Scientist: The target is a YARHG domain-containing protein from Hyphomicrobiales.

Target sequence: MRAVPFILAIATVTFPVATAQAQSCGQLWYQRNAIYAEAGYCFKTARARAEFGANCFSPYGRLTPRQQALVNAIQEQEDLRGCPR

Starting minibinder: GSEEDLTPEDRAYREAGRRLFERTYAEYLELKASGGSKRARLLALRRAIRGKAQALGEPVPQPDEDEQDNLEIPDDYDPELKALIEEYKRLKAQ

Co-folded model of the target and the binder:
């Protein structure tokens, strides 16, 4: 049975939910660095400073164990998707 | 956290890191022996470094925010991790 979820076949129908797509490399990058921003990381690159600001604060990017686990999971997704590094 | 040996959750987290390291480091060695691409070798080694740090309960070095891949090596970091990161940097510089 080809139970095509025709709500996902083409994102052209009037279905009320915007098609949920797998997170892009840009979204993964943002999510990972947002965690570091919350931890006060001192961003170095122009892109990250434009997105999160140039200010940093204690603990300067030292992650709690929970934050580290979240970052590890995001990094694994970036790697599995082949995101540019 | 310094309670690394006591909770089942911490044990599971470290075990997952160990499995990731074993799998991805084996991939790295195979790619190295077979002449795999620089990109493939860098990827396998980066995942292995993350797995090893997770297995040891050490912080994973922040990868570069914007694909510069410039991992810092803390002074008090585990020696095996330091060696892996140095190998990664040498490979990237080739």
């Amino acid at each position: 049975m080809r139970a095509v979820p025709f709500i996902l076949a083409i994102a052209t129908v009037t279905f009320p939910v915007a098609t949920a797509q797998a997170q892009s490399c840009g979204q993964l990058w943002y999510q990972r660095n947002a965690i570091y921003a919350e931890a006060g990381y001192c961003f170095k690159t122009a892109r990250a400073r434009a997105e999160f600001g140039a200010n940093c604060f204690s603990p300067y990017g030292r992650l709690t164990p929970r934050q580290q686990a979240l970052v590890n999971a995001i990094q694994e997704q970036e790697d599995l998707r082949g995101c540019p590094r | 956290g310094s309670e690394e040996d006591l909770t089942p959750e911490d044990r599971a987290y470290r075990e997952a890191g160990r499995r990731l390291f074993e799998r991805t480091y084996a991939e790295y060695l195979e790619l190295k022996a077979s002449g795999g691409s620089k990109r493939a070798r860098l990827l396998a080694l980066r995942r292995a470094i993350r797995g090893k740090a997770q297995a040891l309960g050490e912080p994973v070095p922040q990868p570069d925010e914007d694909e510069q891949d410039n991992l810092e090596i803390p002074d008090d970091y585990d020696p095996e991790l330091k060696a892996l990161i140095e190998e990664y940097k040498r490979l990237k510089a080739q």

All structures and binding effects here are computed predictions, not measurements.

Binder E65 touches target W29, Y41, F43, K44, T45 and A48. Does E to P at position 65 strengthen the predicted hold on the target?

Colleague: No, predicted binding gets weaker. Proline contacts target R32, Y36 and Y41, but probably cannot make up for glutamate's hydrogen bond to the K44 backbone.

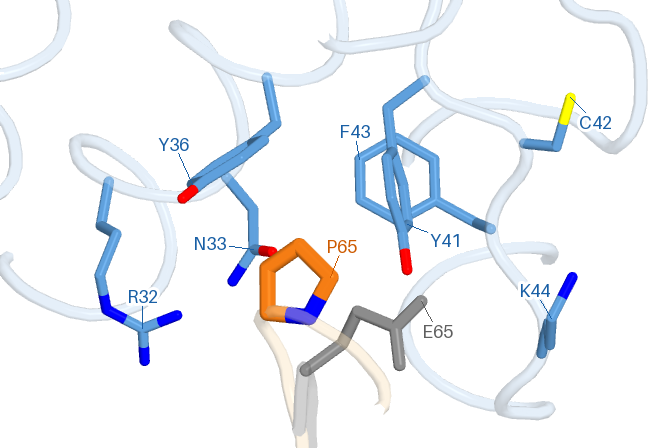
E to P at position 65, with the old side chain gray, the new one orange, and target residues including R32, Y36 and Y41 blue. Here and below, any dashes link polar atoms that lie close in one sampled model; only those that persist from model to model count as bonds in the text.

Scientist: Binder R47 forms a salt bridge with target E76 and rests against D79. Does R to H at position 47 reduce predicted binding?

Colleague: Yes, sharply. No reliable bound arrangement emerges. Histidine, shorter and mostly uncharged, probably suits this acidic patch poorly.

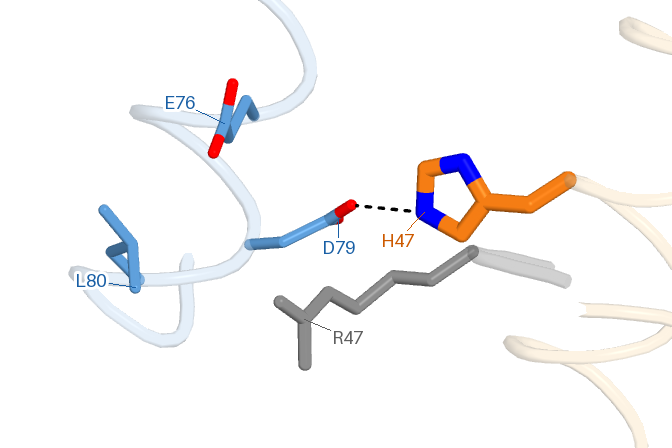
R to H at position 47, with target E76, D79 and L80.

Scientist: Binder loop residue Q62 hydrogen-bonds to target N33 and Y36 and touches Y41. Is Q to N at position 62 expected to increase affinity?

Colleague: Yes, an increase is expected, and this becomes the working design. Asparagine hydrogen-bonds to target R32 and N33 while touching both tyrosines. The shorter amide may seat the loop better, since the nearby binder backbone gains bonds to target Y36 and Q75.

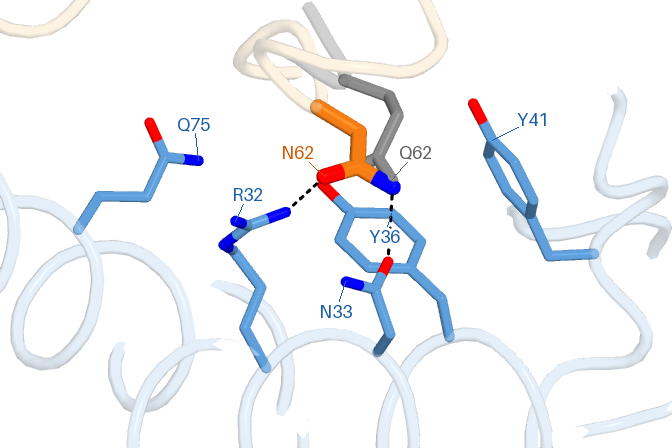
Q to N at position 62, with target R32, N33, Y36 and Y41.

Scientist: Binder R47 still pairs with target E76. Does predicted binding get worse or better with R to E at position 47?

Colleague: Much worse, most likely. The binder finds no convincing placement, plausibly because target E76 and D79 repel the new negative charge.

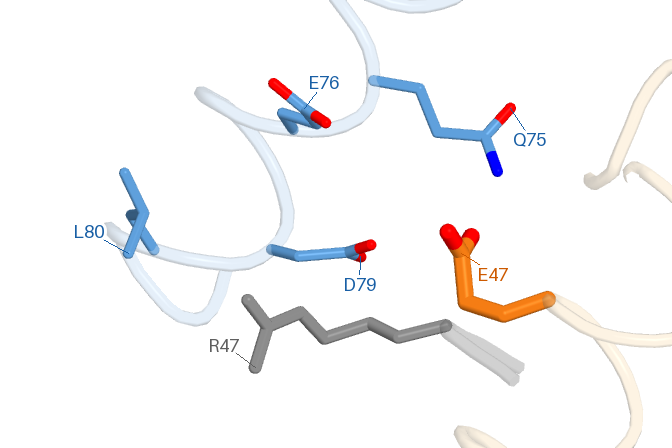
R to E at position 47, with target E76 and D79.

Scientist: Binder E65 now lies against target Y41 and F43 and hydrogen-bonds to K44 and T45. How would you classify the predicted effect of E to P at position 65 here?

Colleague: Decreased binding. The binder shifts, and proline touches only target W29. Losing glutamate's bonds to the target loop is the likely cost.

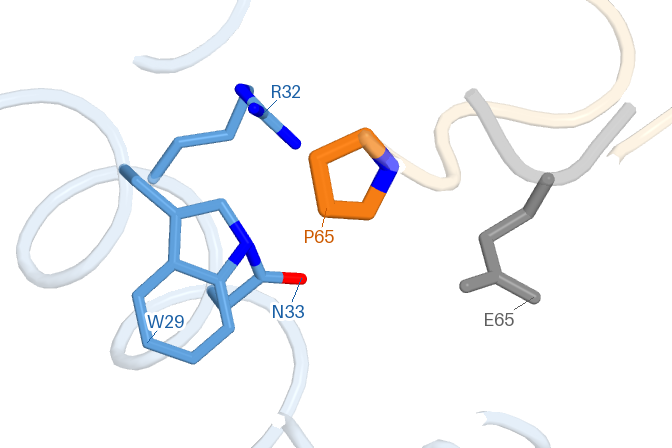
E to P at position 65, old binder overlaid on the new pose, with target W29, R32 and N33.

Scientist: Does replacing that same loop-binding glutamate, E to F at position 65, strengthen the modelled hold?

Colleague: No, modelled binding weakens. Phenylalanine finds no lasting contact, presumably because its ring cannot accept the loop's hydrogen bonds.

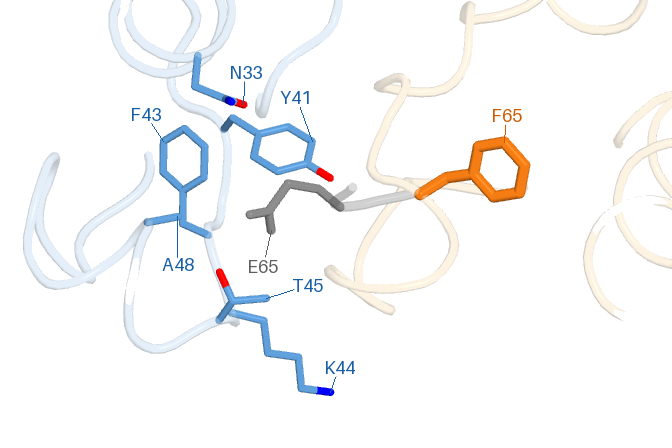
E to F at position 65, with target Y41, F43, K44 and T45.

Scientist: Binder L43 touches target D79, while binder V60 touches target Q68 and bonds through its backbone to Y36. Do L to Y at position 43 and V to S at position 60 together reduce predicted binding?

Colleague: Yes, they reduce it. Tyrosine has no stable partner, and serine hydrogen-bonds to target G61, L63 and Q68. The binder moves and loses its R47 salt bridge, which may outweigh those gains. Neither mutation can be blamed alone.

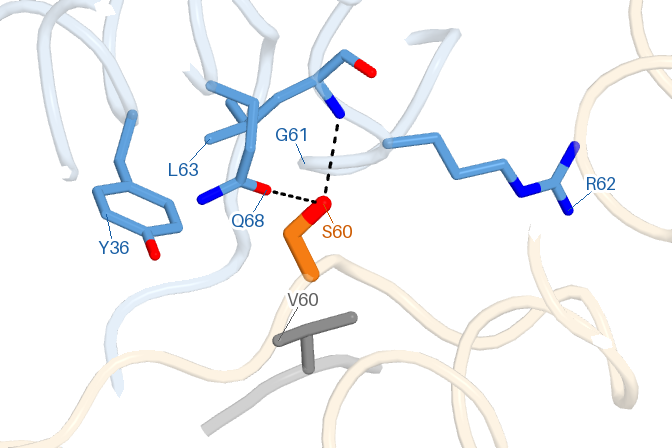
V to S at position 60, old binder overlaid on the new pose, with target G61, L63 and Q68.

Scientist: Binder R50 forms salt bridges with target E76 and D79 and lies against N72 and Q75. Is R to M at position 50 expected to increase affinity?

Colleague: No, a large decrease is expected, with no dependable bound structure. Methionine is long but neutral, suggesting that the charge matters.

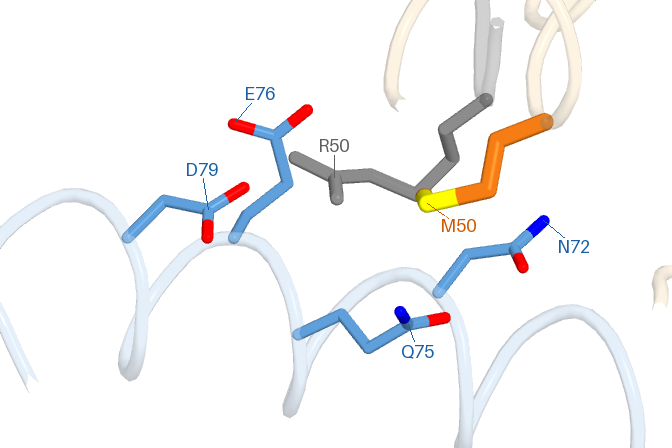
R to M at position 50, with target N72, Q75, E76 and D79.

Scientist: Back at the binder's other arginine on target E76, is predicted binding worse or better with R to N at position 47?

Colleague: Far worse, most likely. Asparagine only grazes target D79, and binder R50 also loses its bridge to target E76. Like histidine and glutamate, it lacks the long, positive side chain this site seems to need.

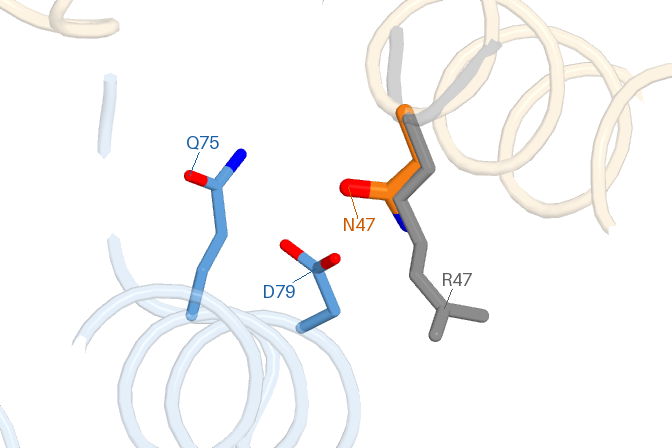
R to N at position 47, old binder overlaid on the new pose, with target Q75 and D79.

Scientist: Binder D10, in the first helix, has no regular target contact, and L43, in the second, touches target D79. Classify the predicted effect of D to E at position 10 with L to T at position 43.

Colleague: Increased binding, so both enter the working design. Glutamate still has no partner, and threonine keeps the contact with target D79. The contacts don't explain the gain or show which mutation is responsible.

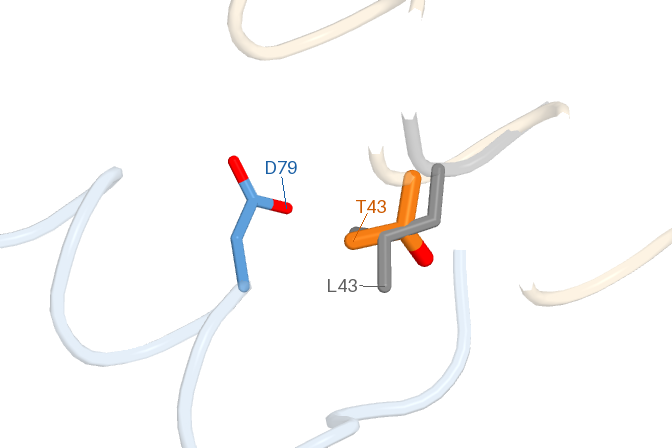
L to T at position 43, with target D79.

Scientist: In the next comparison, binder V60 starts against target Q68, and binder E65 shows no consistent contact. Do V to T at position 60 and E to F at position 65 strengthen the predicted hold?

Colleague: No, it stays roughly where it was, and neither is kept. Threonine hydrogen-bonds to target N72 and, through its backbone, Q68. Phenylalanine touches target E78 and makes a backbone bond to R32. One mutation could be offsetting the other.

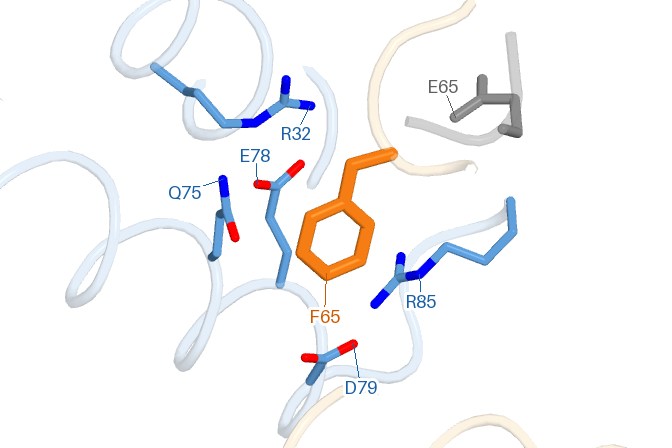
E to F at position 65, old binder overlaid on the new pose, with target R32 and E78.

Scientist: The backbone of binder P61 hydrogen-bonds to target Q75. Does P to V at position 61 reduce computed binding?

Colleague: Yes, greatly. Valine loses that contact, and the binder shifts, bringing its D69 against target Y41 and F43. Proline's rigidity probably holds the binder loop in shape.

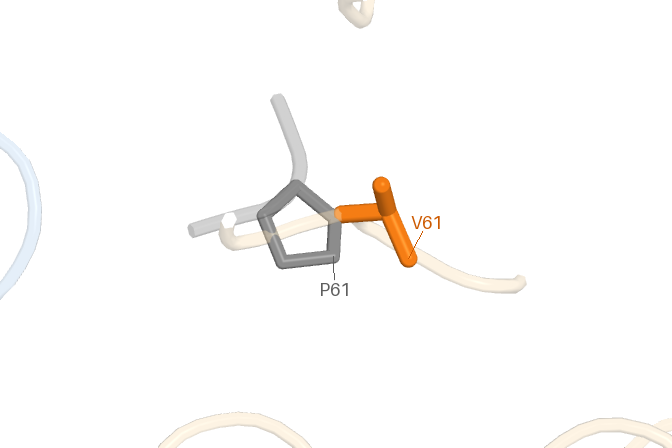
P to V at position 61, with no target residue close enough to draw.

Scientist: Binder R39, in the second helix, hydrogen-bonds to the backbone of target G82. Is R to K at position 39 expected to increase affinity?

Colleague: Yes, an increase is expected, and lysine joins the working design. It keeps that bond and also nestles against target G82, while binder N62 gains contact with target Y41. Its smaller charged tip may fit more closely.

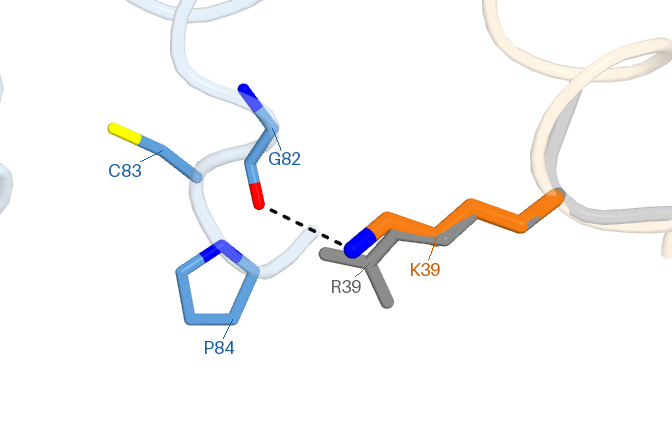
R to K at position 39, with target G82, C83 and P84.

Scientist: Here binder E65 touches target Y41 and F43 and bonds to K44 and T45. Is predicted binding worse or better with E to F at position 65 alone?

Colleague: Much worse, most likely. The ring merely brushes target R85, and the binder loop loses its backbone bonds to target Y36 and Q75. In this design, glutamate seems to steady its neighbours too.

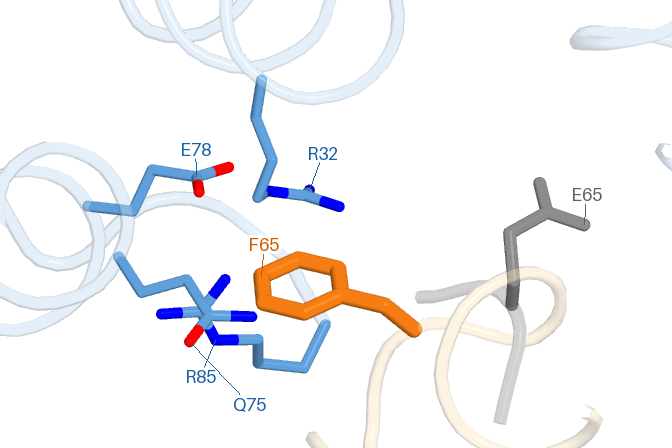
E to F at position 65, old binder overlaid on the new pose, with target R32, Q75 and R85.

Scientist: Starting from those same glutamate contacts, classify the predicted effect of E to K at position 65.

Colleague: Greatly decreased binding. Lysine settles on no partner, and the binder moves. An amine donates hydrogen bonds, so it probably cannot replace an acceptor facing the target backbone.

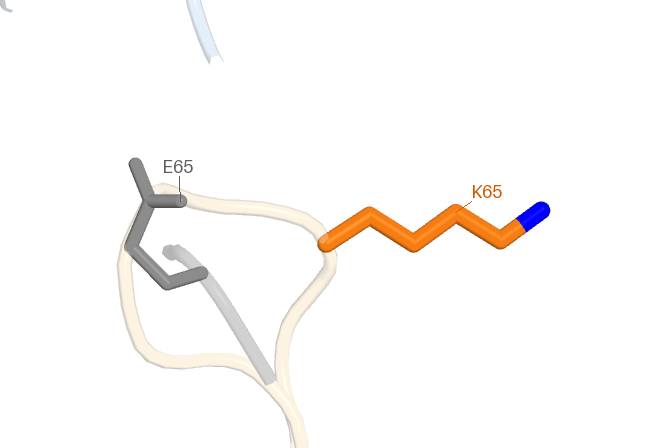
E to K at position 65, old binder overlaid on the new pose, with no target residue close enough to draw.

Scientist: Binder L20 grazes target E76, and binder N62 bonds to target R32 and N33 while touching Y36 and Y41. Do L to K at position 20 and N to Q at position 62 strengthen the modelled hold?

Colleague: No, modelled binding gets much weaker. Lysine forms a salt bridge with target E76, but glutamine keeps only the Y36 contact. That fits the earlier preference for asparagine, though lysine may share the blame.

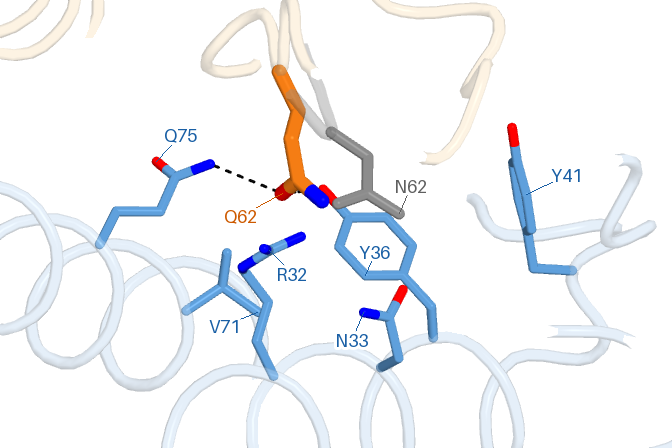
N to Q at position 62, with target R32, N33, Y36 and Y41.

Scientist: Binder P63, in the third helix, rests against target R32, Q75 and R85. Does P to W at position 63 reduce predicted binding?

Colleague: No, it increases it, and the working design takes tryptophan. It hydrogen-bonds to target Q75, while binder Q68 and D69 gain contact with target K44. The helix may now sit better against the target loop.

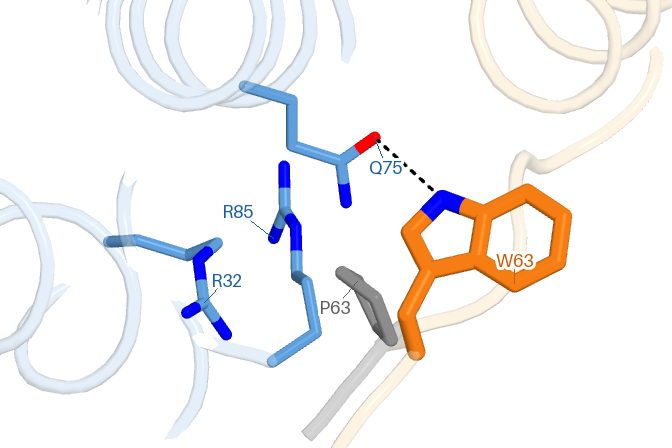
P to W at position 63, with target R32, Q75 and R85.

Scientist: Binder N62 still bonds to target R32 and N33 beside the two tyrosines. Is N to L at position 62 expected to increase affinity?

Colleague: No, a decrease is expected, so asparagine stays. Leucine touches target R32, Y36 and Y41 without hydrogen-bonding, and the binder also loses bonds to target Q75. Similar size apparently cannot substitute for the amide.

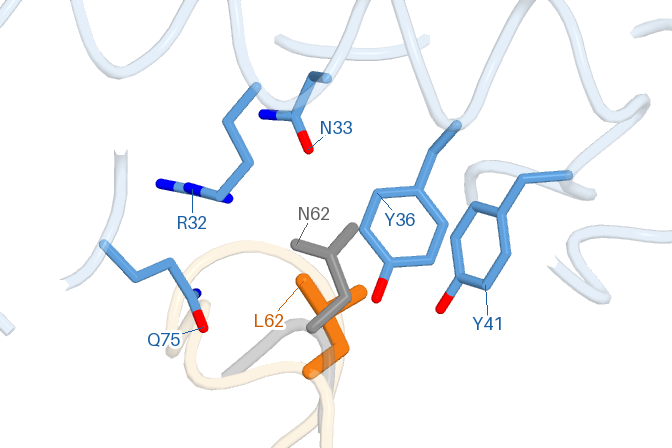
N to L at position 62, with target R32, N33, Y36 and Y41.

Scientist: Which design is best overall?

Colleague: The one carrying E10, K39, T43, N62 and W63. It is predicted to bind far better than the start, with a confidently modelled interface.

Its sequence: GSEEDLTPEERAYREAGRRLFERTYAEYLELKASGGSKKARLTALRRAIRGKAQALGEPVPNWDEDEQDNLEIPDDYDPELKALIEEYKRLKAQ

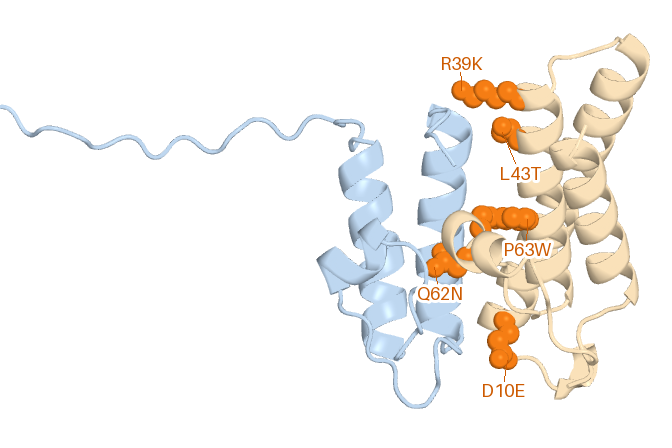
The final complex, with the target pale blue, the binder pale orange, and side chains that differ from the start as orange spheres.

Scientist: What does this target want from a binder?

Colleague: The predictions favor long, positive side chains facing target E76 and D79, namely binder R47 and R50, with R46 alongside. Binder Y13 and Q54 add hydrogen bonds to target N72, though neither was varied.

In the binder loop, they favor rigid proline at 61 and asparagine's short amide at 62. In the third helix, they favor tryptophan at 63 and glutamate at 65, which bonds to the target's K44 and T45 backbone. Binder D64, D66 and D69 complement positive target R32 and K44. Lysine at binder position 39 is preferred too, although its contact does not persist in the final model, and E10 and T43 are supported only as a pair.

The predictions argue against neutralizing or reversing the central arginines, loosening the loop, or making position 62 longer or nonpolar. They also discourage replacing binder E65, where every lone substitution lowers predicted binding and phenylalanine breaks even only alongside threonine at 60.